Target, a Bet v I/Major latex protein domain-containing protein from Rosoideae: MSSSRLGKLEADIEIKAPADKFHEIWARRTYQISNISPDKVASCELLEGDWGKEGSVIFWNYFLDGNAKVGKELFEAIDFDKNSVNWKVIEGDILQYYQSLKSSFQATPKAKGDEEGTCVHWTLEYEKLHDQVPDPLSKLQLIVSVVKDIDAYLTTQA

Starting minibinder, 86 residues: MKIKEELKELMKPFDGVILVAYNPNGKVIKISLFIKSREPLTEEEKKEAEEVAEKIKKLFLKEYPEFTFKGFKIKGNIATLNFIKQ

The site combines a target strand, which includes K8, E10, D12 and E14, with a helical surface running from L137 to K148 and the nearby loop residue D135. In the starting binder, strand 1 pairs with the target strand through backbone hydrogen bonds from V20 to target E10 and from Y22 to target K8. Binder V17, L19 and F34 lie against the target helix, and binder D15 forms a salt bridge with target K148.

All structures and changes in binding described here come from computation, not experiment. Each design is made from the best binder so far, called the parent, and substitutions always refer to the binder.

Design 1, P24G/N25D/I35K, is annotated as strongly affinity-reducing in the prediction. In the parent, loop residue P24 rests against target S3 and S4; glycine instead makes a backbone hydrogen bond with target L6. Position 25 loses a marginal contact with target S4, and position 35 has no stable partner before or after. Binder L19 gains target A11, but F34 leaves target S145 and K148, and D15 loses its backbone hydrogen bond to target K148. Looser contact with the helix may contribute, although no substitution is isolated.

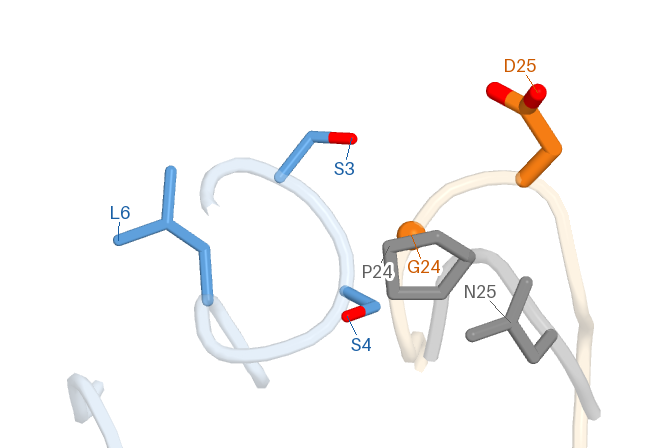
P24G and N25D near target S3, S4 and L6, with old side chains in gray, new ones in orange and target residues in blue. In every panel, a dashed line is a polar contact in that particular model; only those that persist from model to model count as bonds in the text.

Design 2, the N25D/F34V variant of the same parent, is predicted to be a much weaker binder. F34, on binder strand 2, spans target V144, S145 and K148, whereas the smaller valine only grazes target Q141. The binder shifts, gaining a salt bridge from K4 to target D12 and packing from L19 to target A11 and L137, but losing the links from D15 to target K148 and from N23 to target D135. Because design 1 also contains N25D, the loss cannot be assigned to valine alone.

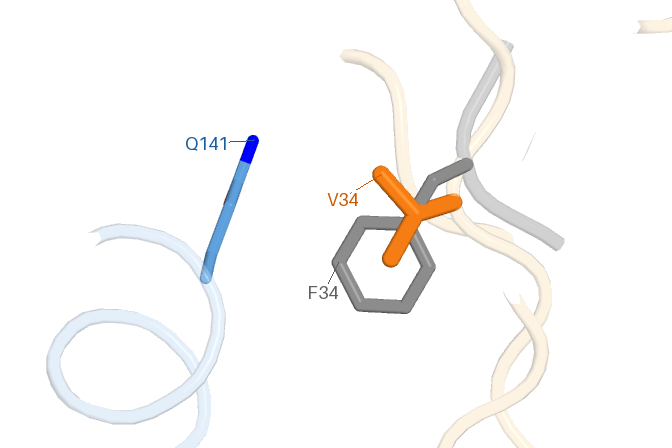
F34V beside target Q141, with the old binder superimposed on the new pose.

For design 3, V20K/V28K, the result is that predicted binding deteriorates sharply. In the parent, V20 pairs with target E10 and V28 lightly touches target D135 and L137. The variant cannot be placed reliably on the target, so its contacts are unknown. Replacing these strand-favoring valines with flexible, charged lysines may unsettle the binder's sheet.

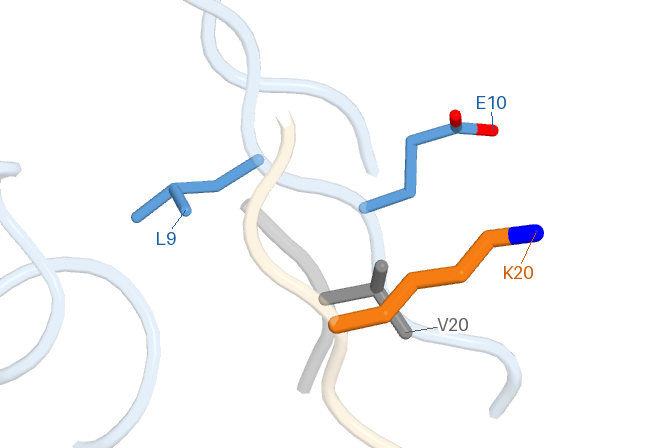
V20K with target L9 and E10.

Design 4, V20K/R38K, receives a computed annotation of strongly affinity-reducing. Binder K20 keeps the backbone hydrogen bond to target E10, neither residue at position 38 has a lasting target contact, and L19 gains packing against target A11. These contacts do not explain the loss. V20K, shared with design 3, is the likelier cause, although neither design tests it alone.

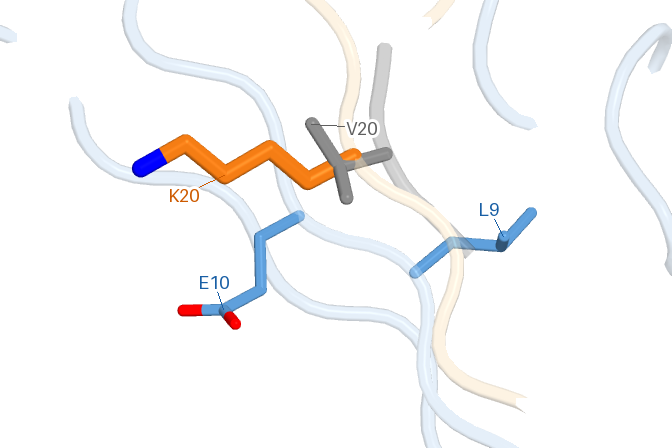
V20K alongside target strand residues L9 and E10.

Design 5 adds A21K/Y22K to the parent and is modelled as a far weaker binder. The parent's A21 sits against target D135, and its Y22 ring lies over target K8 and E10. No dependable arrangement emerges for the variant. Lysine might complement the nearby acidic residues, but it may be too long for position 21, and at position 22 it would bring positive charge close to target K8.

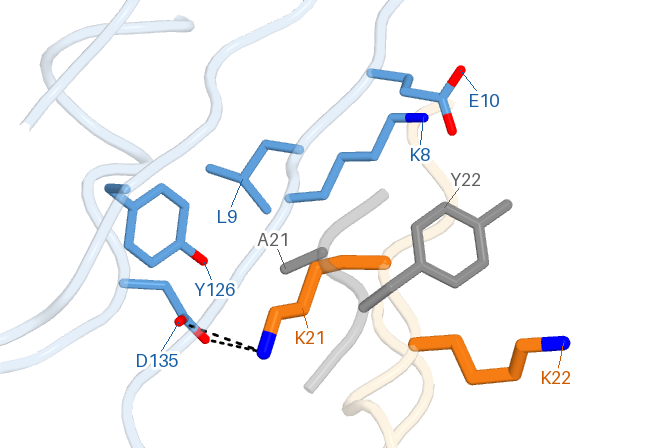
A21K and Y22K among target K8, L9, E10, Y126 and D135.

With design 6, N23Q/F34V/R38M, predicted binding improves. Position 23 exchanges a hydrogen bond to target D135 for one to the backbone of target S4. Position 34 moves from target V144, S145 and K148 to Q141, which M38 also contacts, whereas arginine had no steady partner. As in design 2, the binder shifts: K4 pairs with target D12, L19 reaches target L137 and D15 releases target K148. Binder P24 also trades target S4 for L6. F34V thus accompanies both a loss and a gain, suggesting that the other substitutions decide the outcome. This design becomes the parent.

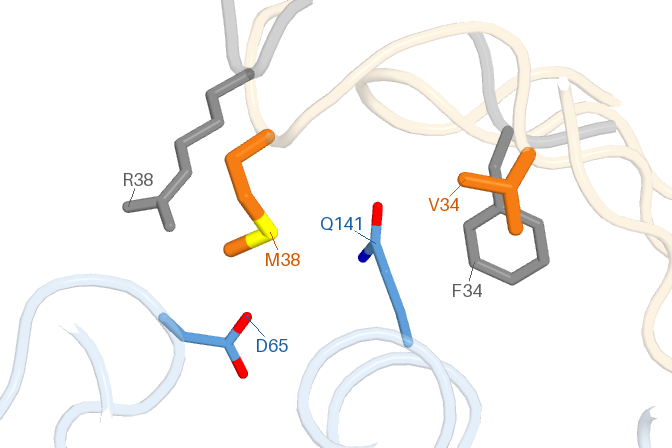
F34V and R38M with target D65 and Q141, the old binder overlaid on the new pose.

The predicted annotation for design 7, Y22T/M38L, is affinity-enhancing. Threonine preserves the backbone hydrogen bond with target K8 but gives up tyrosine's packing on target K8 and E10 and its hydrogen bond to E10. Leucine touches target Q141 more lightly than methionine does. The reduced contact does not account for the gain, although threonine's preference for strands may help. Both substitutions are carried forward.

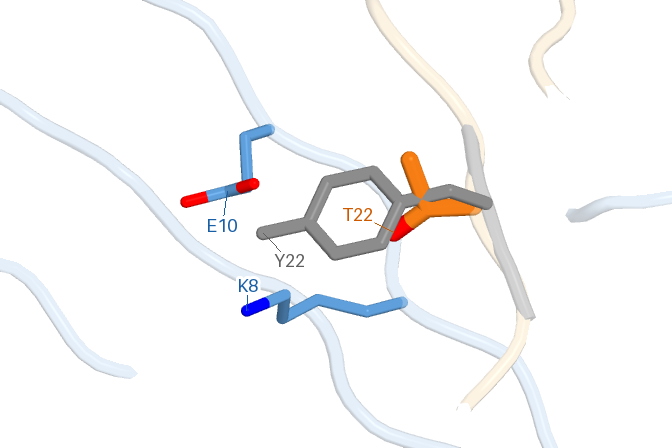
Y22T opposite target K8 and E10.

Design 8, built from this parent with I18F/Q23P/I78T, is expected to bind much more weakly. In the parent, I18 skims target E10, A11 and D12, Q23 skims target S3, S4 and L6, and I78 packs against target L137. The variant's placement is uncertain. Added bulk in strand 1, a proline just beyond it and a more polar neighbor for target L137 are all plausible causes.

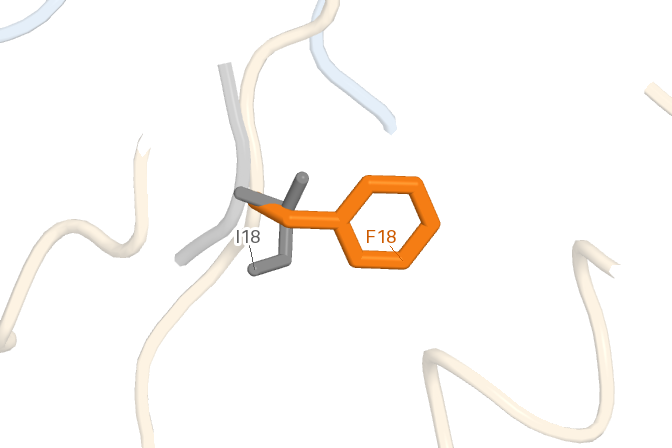
I18F, with no target residue near enough to be drawn.

The finding for design 9, L19D/Q23N/V34E, is that computed binding deteriorates greatly. The parent's L19 packs against target L137 and L140, V34 meets target Q141, and Q23 makes only glancing contacts. No reliable complex is obtained. Burying a carboxylate against leucines is costly, which makes L19D a likely contributor, though the other substitutions may add to the loss.

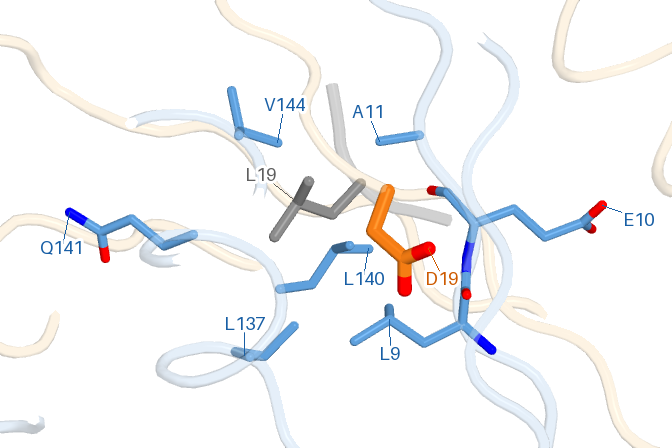
L19D, with the variant overlaid on the earlier pose, among target residues including L9, L137, L140 and V144.

Design 10, I18V/K36P, is annotated as affinity-enhancing by prediction. V18 retains isoleucine's faint contacts with target E10, A11 and D12. P36 brushes target S145, where lysine had no persistent contact, and binder D15 recovers its salt bridge with target K148. Proline may restrain the loop in a useful shape, but its effect cannot be separated from that of I18V. Both enter the parent.

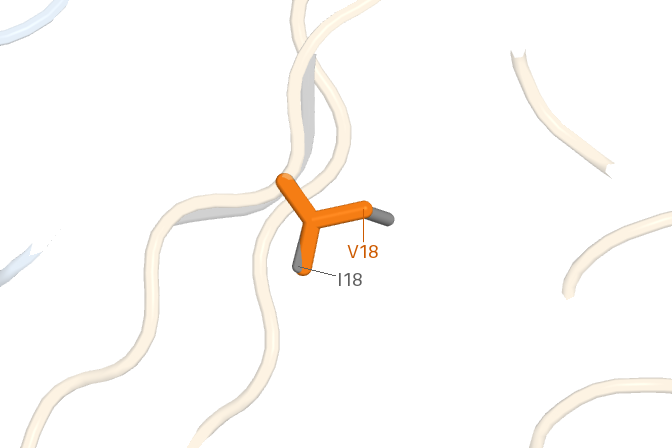
I18V, with no target residue within drawing range.

Design 11, the L19V/V20H/T22Y variant, is predicted to be weaker than its parent. V19 contacts target L9 and L137 as well as leucine's partner, L140. H20 and Y22 preserve the strand pairing, and tyrosine adds packing on target E10. Binder I35 and P36 gain backbone hydrogen bonds to target Q141 and S145, respectively, and P36 reaches target K148. The added contacts leave the decline unexplained, but it agrees with the earlier losses on replacing V20 and the gain that accompanied Y22T.

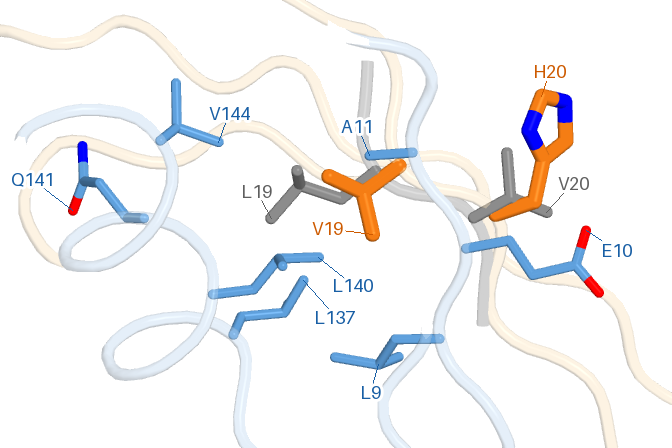
L19V and V20H with target residues including L9, E10, L137 and L140.

In design 12, K8H/S32D/L38D, modelled binding falls steeply. Histidine in binder helix 1 still packs against target E14, but a hydrogen bond replaces lysine's salt bridge. D32 retains little of serine's contact with target L137, and D38 loses leucine's contact with target Q141. Binder N77 and I78 also disengage from Q141, although L19 gains target A11. The new carboxylates probably suit this uncharged stretch of helix poorly, and the lost salt bridge may compound the effect.

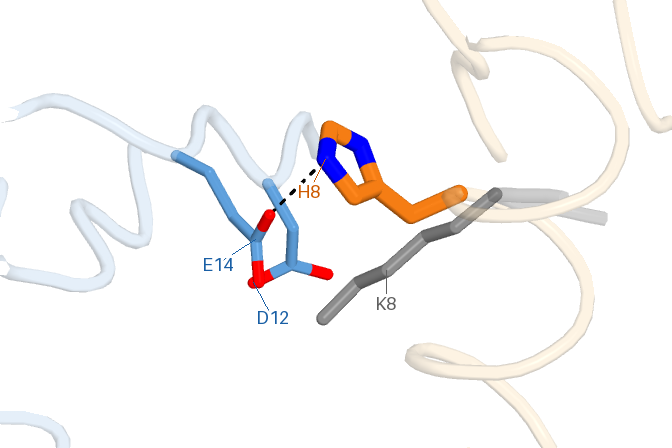
Binder K8H beside target D12 and E14.

For design 13, Q23N/N77S, the computed annotation is affinity-reducing. The shorter N23 still grazes target L6 but no longer reaches target S3 or S4, while S77 maintains the hydrogen bond to target Q141. These small differences offer little explanation, although a preference for glutamine at position 23 would fit designs 6, 8 and 9.

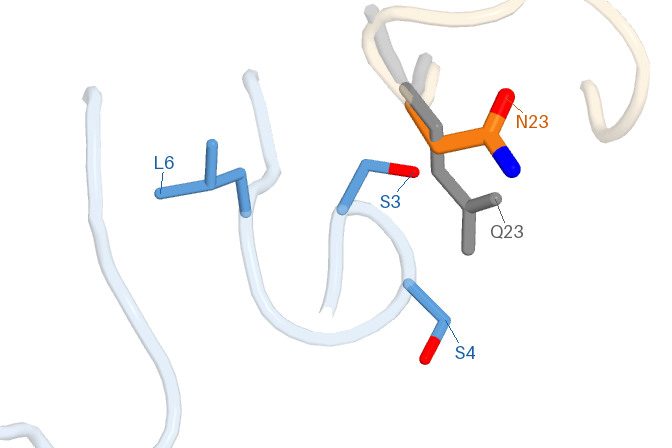
Q23N near target S3, S4 and L6.

Design 14, made from the parent with L19Q/N77T, is by prediction a far weaker binder. In the parent, L19 lies against target L140 and N77 hydrogen-bonds to target Q141; the variant has no well-defined position on the target. Together with design 9, this suggests that position 19 tolerates polarity poorly even without a charge, though an effect of N77T is not excluded.

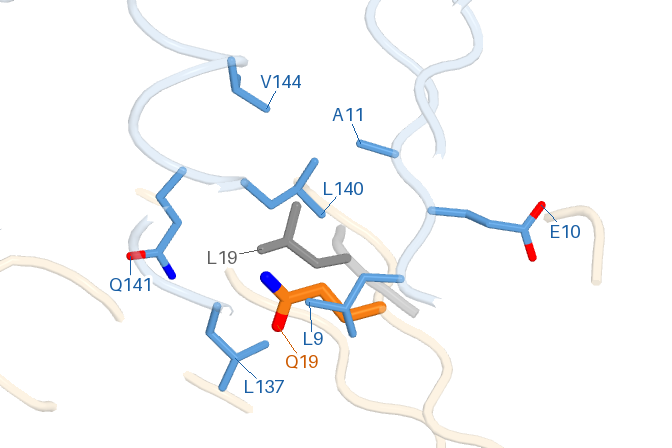
L19Q among target residues including L9, A11, L137 and L140.

The result for design 15, K8R/L19V/I35V, is that predicted binding holds about steady. Arginine keeps lysine's interactions with target E14 and adds a salt bridge to target D12. V19 again extends from target L140 to L9 and L137, and position 35 turns a light contact with target Q141 into a backbone hydrogen bond. Binder K12 pairs with target E14, and P36 settles against target S145 and K148. These additions bring no net benefit, and the parent is retained. Valine appears tolerable at position 19, which points toward V20H or T22Y as the liability in design 11.

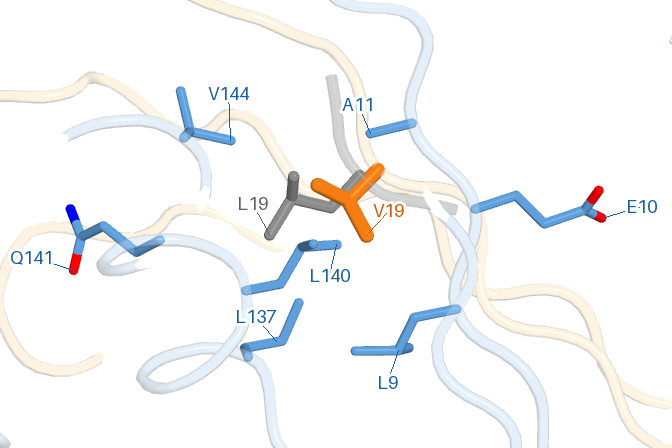
L19V with target residues including L9, L137 and L140.

The best binder overall is design 10, which carries I18V/Y22T/N23Q/F34V/K36P/R38L relative to the start. It is predicted to bind far better than the starting binder, and its interface is modelled with confidence.

Final sequence: MKIKEELKELMKPFDGVVLVATQPNGKVIKISLVIPSLEPLTEEEKKEAEEVAEKIKKLFLKEYPEFTFKGFKIKGNIATLNFIKQ

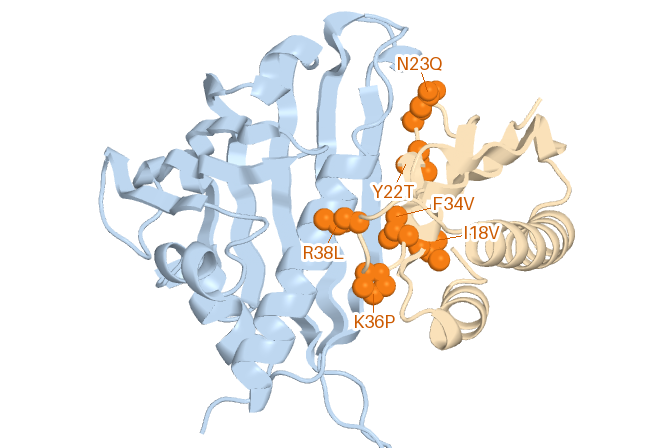
The whole final complex, with the target in pale blue, the binder in pale orange and side chains that differ from the start as orange spheres.

For this target, the predictions favor a binder strand that pairs with target E10 and K8 through positions 20 and 22, with β-branched residues such as valine and threonine there. Beside the pairing, they favor nonpolar side chains: V17 against target V144, and leucine or valine at position 19 against target L140. Uncharged binder residues cover target L137 and Q141, with S32, V34, L38 and I78 packing and N77 supplying a hydrogen bond. Complementary charges line the edges, pairing binder K4, K8, K30 and D15 with target D12, E14, D135 and K148, respectively. The preferred loops carry Q23, P24 and P36.

The predictions disfavor designs with a polar residue at binder position 19, lysine at positions 20 to 22, or acidic residues at positions 25, 32, 34 and 38. These preferences are inferred from combined substitutions, and additional contacts alone do not ensure better predicted binding.